User: Which surface of the acyl-homoserine-lactone synthase from Yersinia ruckeri does this 67-residue minibinder cover?

Target: MLEIFDVSYEELMDMRSDDLYRLRKKTFKDRLQWAVNCSNDMEFDEYDNPNTRYLLGIYGNQLICSVRFIELHRPNMITHTFNAQFDDIILPEGNYIESSRFFVDKSGAKTLLGNRYPISYVLFLAVINYTRHHKHTGIYTIVSRAMLTILKRSGWQFDVIKEAFVSEKERIYLLRLPVDKHNQALLASQVNQVLQGSDSALLAWPISLPVIPELV

Starting binder: MEDVWIKVSQKDDPREVLKERLKDIPPGEKVPYFLVIMDKDGNQRRFKLPPMTVEELIEFVEKAIAQ

The predicted pose of the binder on its target:
């Protein structure tokens, strides 16, 4: 069974920081070749701090996927790392969060869950359920073109605030992800096409996902 | 090695759930756990437990739910 856990920075540092930071390095440095800071085969940055929270997707006690959250009013990648690209954007006040470092361990997910398991859509659904449970107003995030495509395919209806270049060949997109019930239902419908979960289980936080043996 | 991460709902019988989910752990083997107990409202109680057997974990969960 795939389980989605939410943890604080402190909980992460006590237990699984090495697993997460090695998988982040594998994803963002080794595979995607992002300009990220790495030390001792691990990737983490200044936004991994006591105010940070994480979702961790775990199957068979292996970490498969993750995303990071920080409150939008705190120093974040939009206002600091990518300030030069987005300094003309006025971010809203209120209870918004920034998400970053959304990844799936593709080889781990394929081996343990199979090719048909909708891992990215499951994590999107978990994100919107978590955000709604904590009464956040919405999500701001910077994504690659690849992630933008996956988000569009999920049916999540969102705003592209600004496109920017990080190099002559690489673009990033600042998005606002609404967390309304309509988008939650669209994401749940996408997951339910494969996992056939009950509405109450798919719309809840903590999310509970069925085991489907034929997908293994 | 890292903690075994396990979630249990107060809606379920924890003895049945934990025996099935942890059946691959030998009965006498002591393993450290990260335990999350969930109520019907989505509230979570979190425990980082010292190494213990599956039976000791089940007893801990039964006691925690009875509070």
């Amino acid at each position: 069974m795939l389980e989605i856990f939410d943890v604080s920075y402190e909980e992460l540092m006590d237990m699984r920081s090495d697993d997460l930071y090695r998988l982040r390095k594998k994803t963002f440095k080794d595979r995607l070749q992002w300009a990220v800071n790495c030390s001792n085969d691990m990737e983490f940055d200044e936004y991994d701090n006591p105010n940070t929270r994480y979702l961790l997707g775990i199957y068979g006690n292996q970490l498969i996927c993750s995303v990071r959250f920080i409150e939008l009013h705190r120093p974040n990648m939009i206002t600091h790392t990518f300030n030069a690209q987005f300094d003309d954007i006025i971010l809203p006040e209120g209870n918004y969060i920034e998400s970053s470092r959304f990844f799936v361990d593709k080889s781990g997910a394929k081996t343990l869950l199979g090719n048909r398991y909708p891992i990215s859509y499951v994590l999107f659904l978990a994100v919107i359920n978590y955000t709604r449970h904590h009464k956040h107003t919405g999500i701001y995030t910077i994504v690659s073109r690849a992630m933008l495509t996956i988000l569009k395919r999920s049916g999540w209806q969102f705003d592209v605030i600004k496109e920017a270049f990080v190099s002559e060949k690489e673009r990033i997109y600042l998005l606002r992800l609404p967390v309304d019930k309509h988008n939650q239902a669209l994401l749940a419908s996408q997951v339910n096409q494969v996992l056939q979960g009950s509405d109450s289980a798919l719309l809840a936080w903590p999310i509970s996902l069925p085991v489907i043996p034929e997908l293994v | 090695m890292e903690d075994v991460w396990i979630k249990v709902s107060q809606k379920d019988d924890p003895r049945e759930v934990l025996k099935e989910r942890l059946k691959d752990i030998p009965p006498g083997e002591k393993v450290p756990y990260f335990l999350v107990i969930m109520d019907k409202d989505g509230n979570q109680r979190r425990f980082k437990l010292p190494p213990m057997t599956v039976e000791e974990l089940i007893e801990f969960v039964e006691k925690a739910i009875a509070q």

Reply: It covers the target's N-terminal strand around Phe5, the helix and loop that follow, a patch from Leu56 to Asn61, and a stretch around Pro206. All structures here are computed, and every shift in binding reflects how a structure prediction model rates the variant's interface, with nothing measured. Each variant is built on and compared with the template, the best design so far.

User: Binder Val4 only grazes target Asn61. What does V4I do?

Reply: Predicted affinity is about the same. Isoleucine rests against Asn61, apparently adding little.

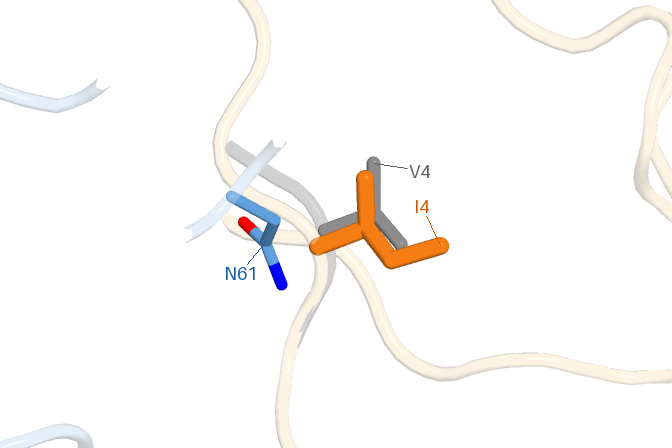
V4I beside target Asn61, with the old side chain gray, the new one orange and the target blue. Each close-up shows one of several predicted models, with close polar atoms joined by dashes; the text counts only contacts that most of the models share.

User: And E2K/S9Y? Binder Glu2, in a loop, pairs with target Arg16 near Asp19, while binder Ser9 has no lasting contact.

Reply: The predicted effect is neutral. Lys2 forms a salt bridge with Asp19 but sits near the positive Arg16, and Tyr9 hydrogen-bonds to target Ser208. Binder Asp3 loses its backbone bond to target Asn61, so gains and losses may cancel.

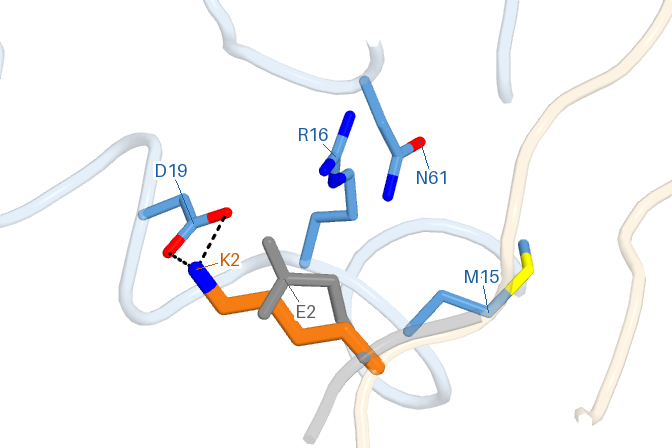
E2K near target Met15, Arg16, Asp19 and Asn61.

User: What about E2K alone, giving up that pairing with Arg16?

Reply: Predicted affinity holds level. Lys2 again pairs with target Asp19, probably trading one attraction and one repulsion for their opposites.

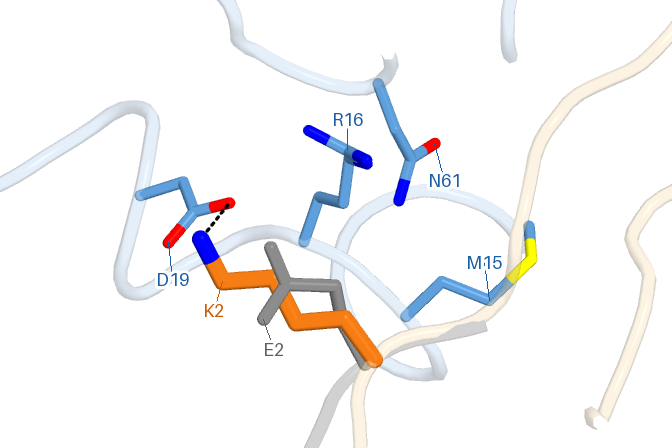
E2K with target Arg16 and Asp19.

User: E2K/M38V also alters the binder's second strand, where Met38 lies against target Pro206. What happens?

Reply: Predicted affinity is higher, and this becomes the template. Lys2 pairs with target Asp19, and Val38 still meets Pro206. Since E2K alone is neutral, valine seems to make the difference, perhaps because branching near the backbone suits a strand.

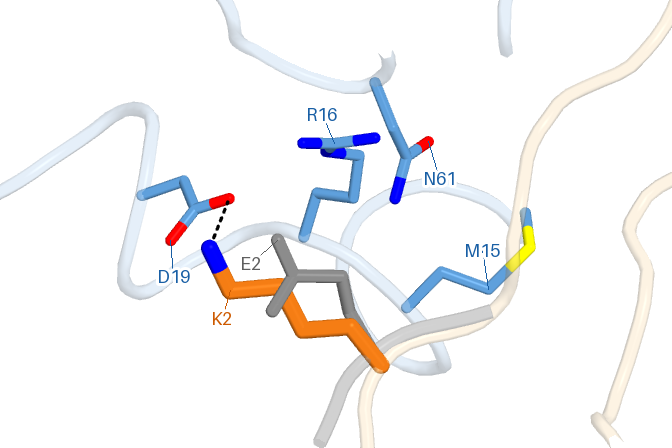
E2K beside target Arg16, Asp19 and Asn61.

User: Binder Lys40 sits in a loop with no stable target partner. Does K40E matter?

Reply: On this template, the predicted effect is negligible. Glu40 finds no partner either, although binder Lys2 loses its salt bridge.

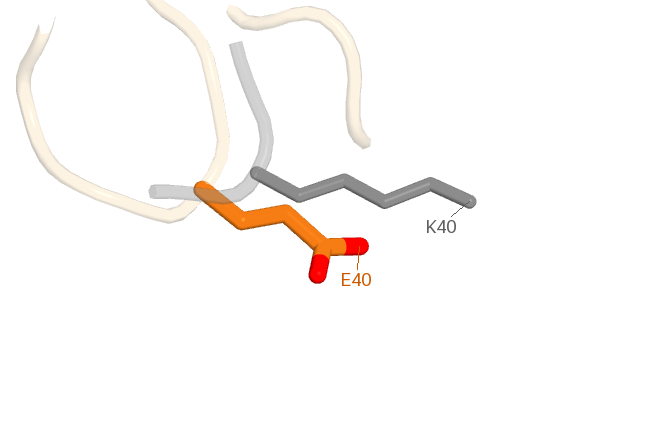
K40E, with no target residue close enough to draw.

User: Gln44, on the binder's third strand, hydrogen-bonds to target Asp6 and touches Pro206. How does Q44A fare?

Reply: The predicted effect is negative. Alanine keeps neither contact, probably because it is too short and has no polar group.

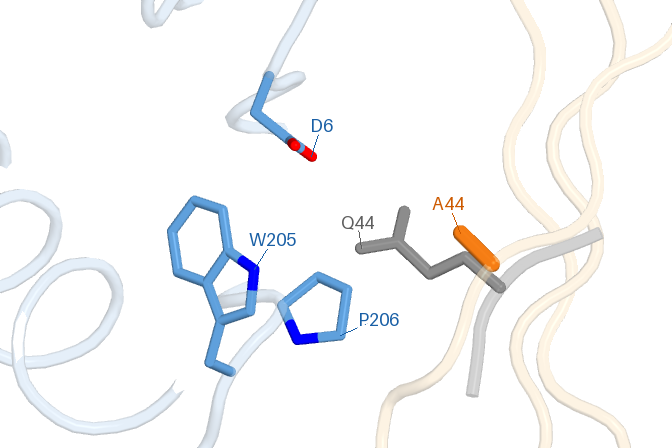
Q44A with target Asp6, Trp205 and Pro206.

User: Nearby, binder Gly42 just brushes target Trp205 and Pro206. What about G42I?

Reply: It lowers predicted affinity. Isoleucine settles against Pro206, but binder Lys2 loses its salt bridge and Trp5 its contact with target Arg16. The backbone here may need glycine's flexibility.

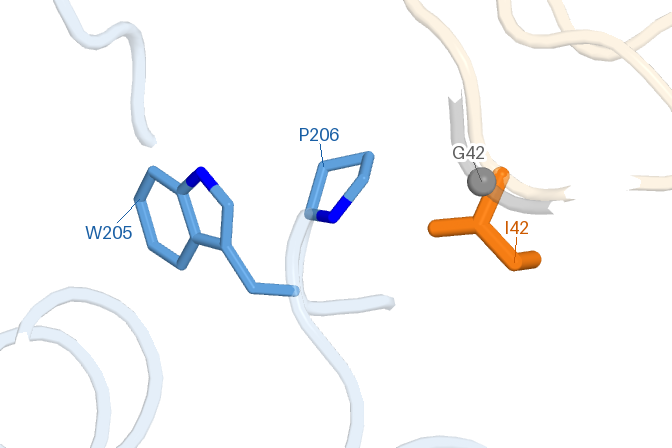
G42I beside target Trp205 and Pro206.

User: What does W5E/R21L do? Binder Trp5 nestles among target Phe5, Val7, Met15, Arg16, Leu56 and Ile58, while Arg21, on the binder's first helix, pairs with target Glu3.

Reply: Predicted affinity is far lower, and the binder can no longer be placed reliably. Putting a charge into a mostly hydrophobic pocket is a plausible cause, but the two changes cannot be separated.

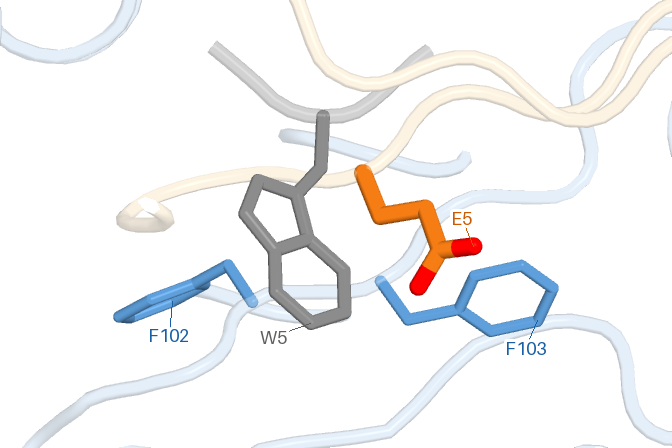
W5E near target Phe102 and Phe103, with the old binder laid onto the new pose.

User: And V4N/I6F? These first-strand binder residues only skim target Asn61 and Phe5, respectively.

Reply: The predicted effect is strongly negative, and the binder's position is too uncertain to interpret. Together, the changes may disturb the strand that presents Trp5.

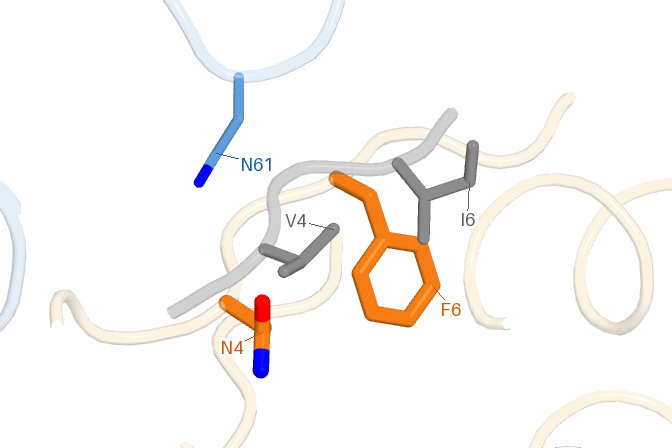
V4N/I6F with target Asn61.

User: Binder Arg46, on the third strand, forms salt bridges with target Asp6 and Glu11 and bonds to the Asp6 backbone. What follows from R46T?

Reply: Predicted affinity drops. Threonine hydrogen-bonds to Glu11, but both salt bridges go, as do binder Gln44's contacts. This acidic patch seems to prefer a long, positive side chain, despite target Arg53 nearby.

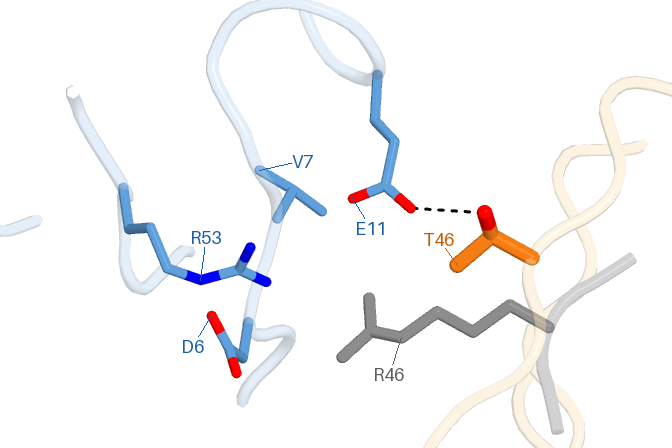
R46T among target Asp6, Val7, Glu11 and Arg53.

User: In the binder's opening loop, Asp3 touches target Met15 and makes a backbone hydrogen bond to Asn61. What about D3A?

Reply: The predicted effect is positive, so Ala3 joins the template. It keeps the backbone bond without the Met15 contact. Removing a charge beside that hydrophobic side chain may be what helps.

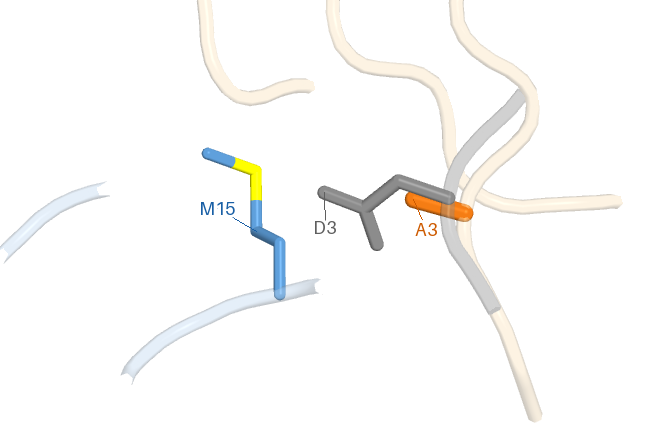
D3A beside target Met15.

User: Binder Lys40 still has no target partner. How does K40E fare on this template?

Reply: Here predicted affinity is much lower. Glu40 stays out of contact, while binder Ala3 and Lys7 lose hydrogen bonds to target Asn61 and Ile4. Nothing at position 40 explains why the two templates respond so differently.

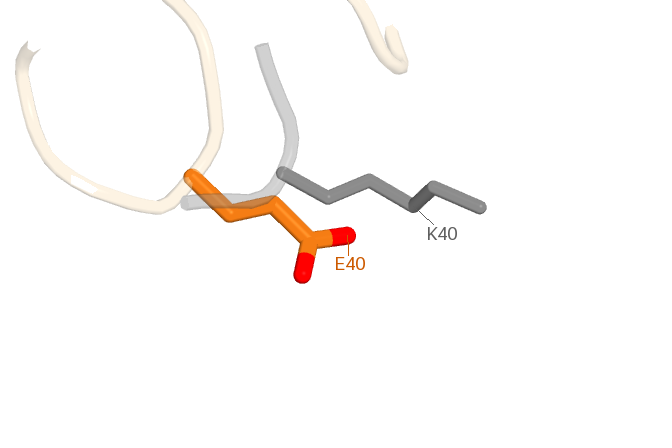
K40E, with no target residue within drawing range.

User: Lys7, on the binder's first strand, lies against target Glu3 and Phe5 and hydrogen-bonds to the Ile4 backbone. What does K7L do?

Reply: It has a large negative predicted effect. Leucine touches target Glu3, Phe5 and Pro206, but its side chain cannot donate a hydrogen bond, and binder Ala3 and Gln44 lose theirs too. Lysine's charged tip probably helps align the strand.

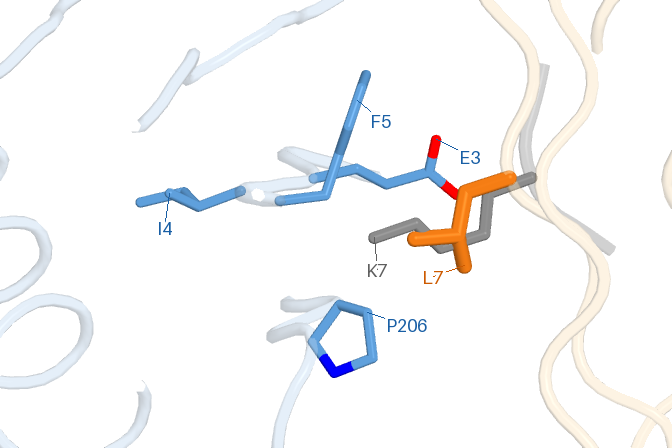
K7L with target Glu3, Ile4, Phe5 and Pro206.

User: Binder Val4 now rests on target Asn61. And V4L?

Reply: Predicted affinity is essentially unchanged. Leucine makes the same contact, suggesting that similar aliphatic side chains are interchangeable here.

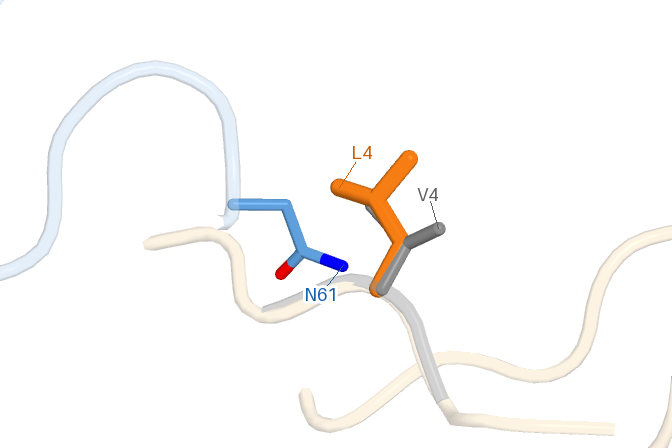
V4L beside target Asn61.

User: Binder Val38 sits against target Pro206. What if V38M restores methionine?

Reply: Predicted affinity falls. Methionine also touches Pro206, so the contacts offer little explanation, though the result fits valine's preference for strands.

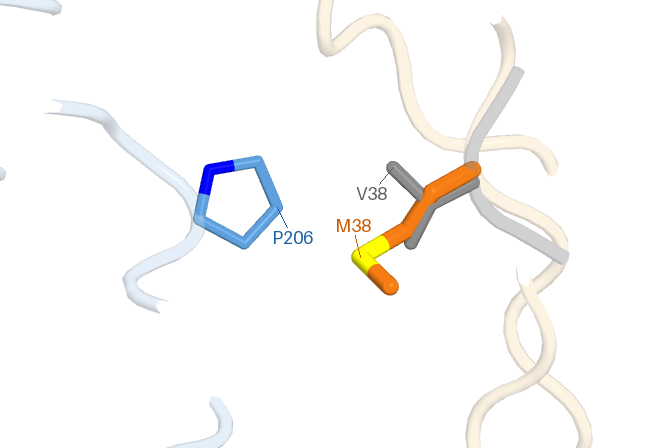
V38M beside target Pro206.

User: How about Q44W, replacing the glutamine that bonds to target Asp6 and touches Pro206?

Reply: The predicted effect is sharply negative. Tryptophan spreads over target Phe5, Asp6, Trp205 and Pro206, but the hydrogen bond disappears, along with binder Lys48's salt bridge to target Asp14. Taken with Q44A, this suggests that glutamine's polar fit matters more than bulk.

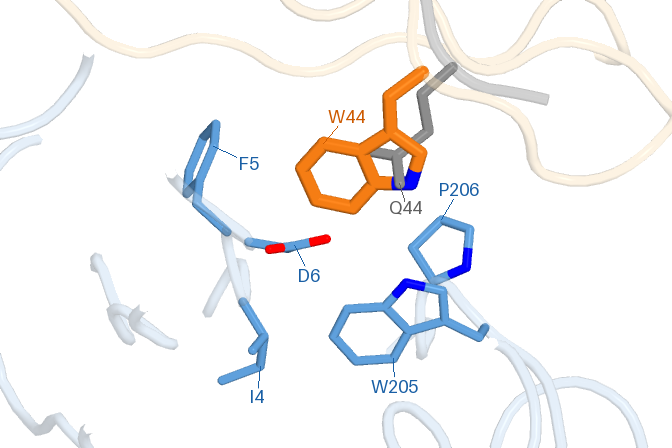
Q44W among target Phe5, Asp6, Trp205 and Pro206.

User: Ser9, on the binder's first strand, has no consistent target contact. What does S9Y do alone?

Reply: Predicted affinity rises, making this the template. Tyr9 both hydrogen-bonds to target Ser208 and leans on it, while binder Lys7 gains a salt bridge to target Glu3 and a bond to the Ile207 backbone. The neutral E2K/S9Y variant lacks that packing and the Ile207 bond, so tyrosine's reach may pay off only in some settings.

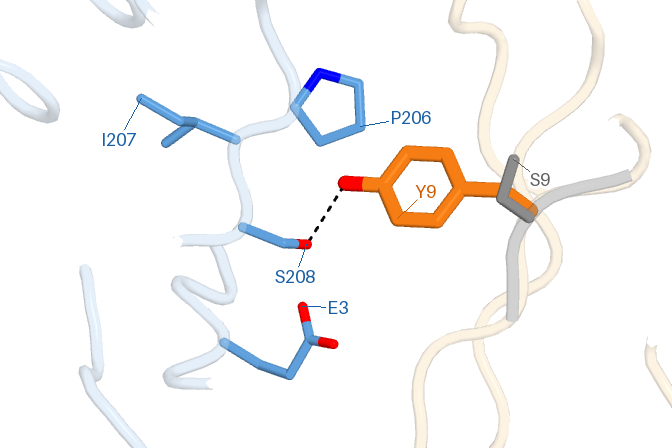
S9Y with target Glu3, Pro206, Ile207 and Ser208.

User: Binder Lys2 pairs with target Asp19 near Arg16. What does reversing it with K2E do?

Reply: The predicted effect is negative. Glu2 pairs with Arg16 and hydrogen-bonds to target Asn61, but binder Lys7 loses its added bonds and Tyr9 its packing. Since the swap is neutral in the starting design, lysine's advantage probably depends on the rest of the interface.

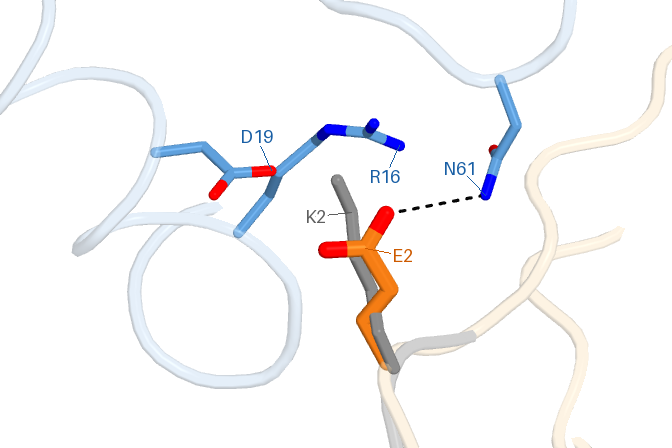
K2E near target Arg16, Asp19 and Asn61.

User: Which design is best overall?

Reply: The one carrying E2K/D3A/S9Y/M38V. Its interface is confidently modelled, and its predicted affinity is far higher than the starting binder's.

Sequence: MKAVWIKVYQKDDPREVLKERLKDIPPGEKVPYFLVIVDKDGNQRRFKLPPMTVEELIEFVEKAIAQ

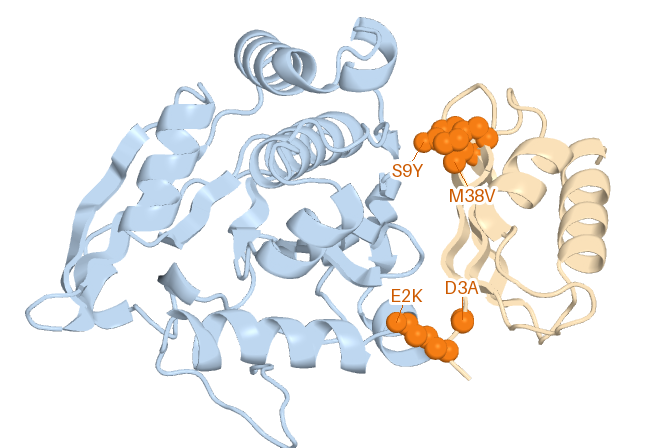
The whole complex, with the target pale blue, the binder pale orange and side chains that differ from the start as orange spheres.

User: What does this target want from a binder?

Reply: The predictions favor a hydrophobic center ringed by specific polar contacts. Binder Trp5 fills the central pocket, with Phe34, Val36 and Val38 covering target Met15, Phe5 and Pro206, respectively. Around them, the preferred binder residues are Lys7 for target Glu3 and the nearby backbone, Gln44 for target Asp6, Arg46 for target Asp6 and Glu11, and Tyr9 for target Ser208. In this setting, the binder's opening loop does best with a positive Lys2 and a small, uncharged Ala3, while position 4 accepts valine, isoleucine or leucine.

They disfavor trading the polar side chains at binder positions 7 and 44 for hydrophobic ones, shortening Arg46 to threonine, and placing methionine at 38 or isoleucine at 42. W5E/R21L and V4N/I6F are both costly as pairs, and glutamate at 40 is a risk even though it lies off the interface.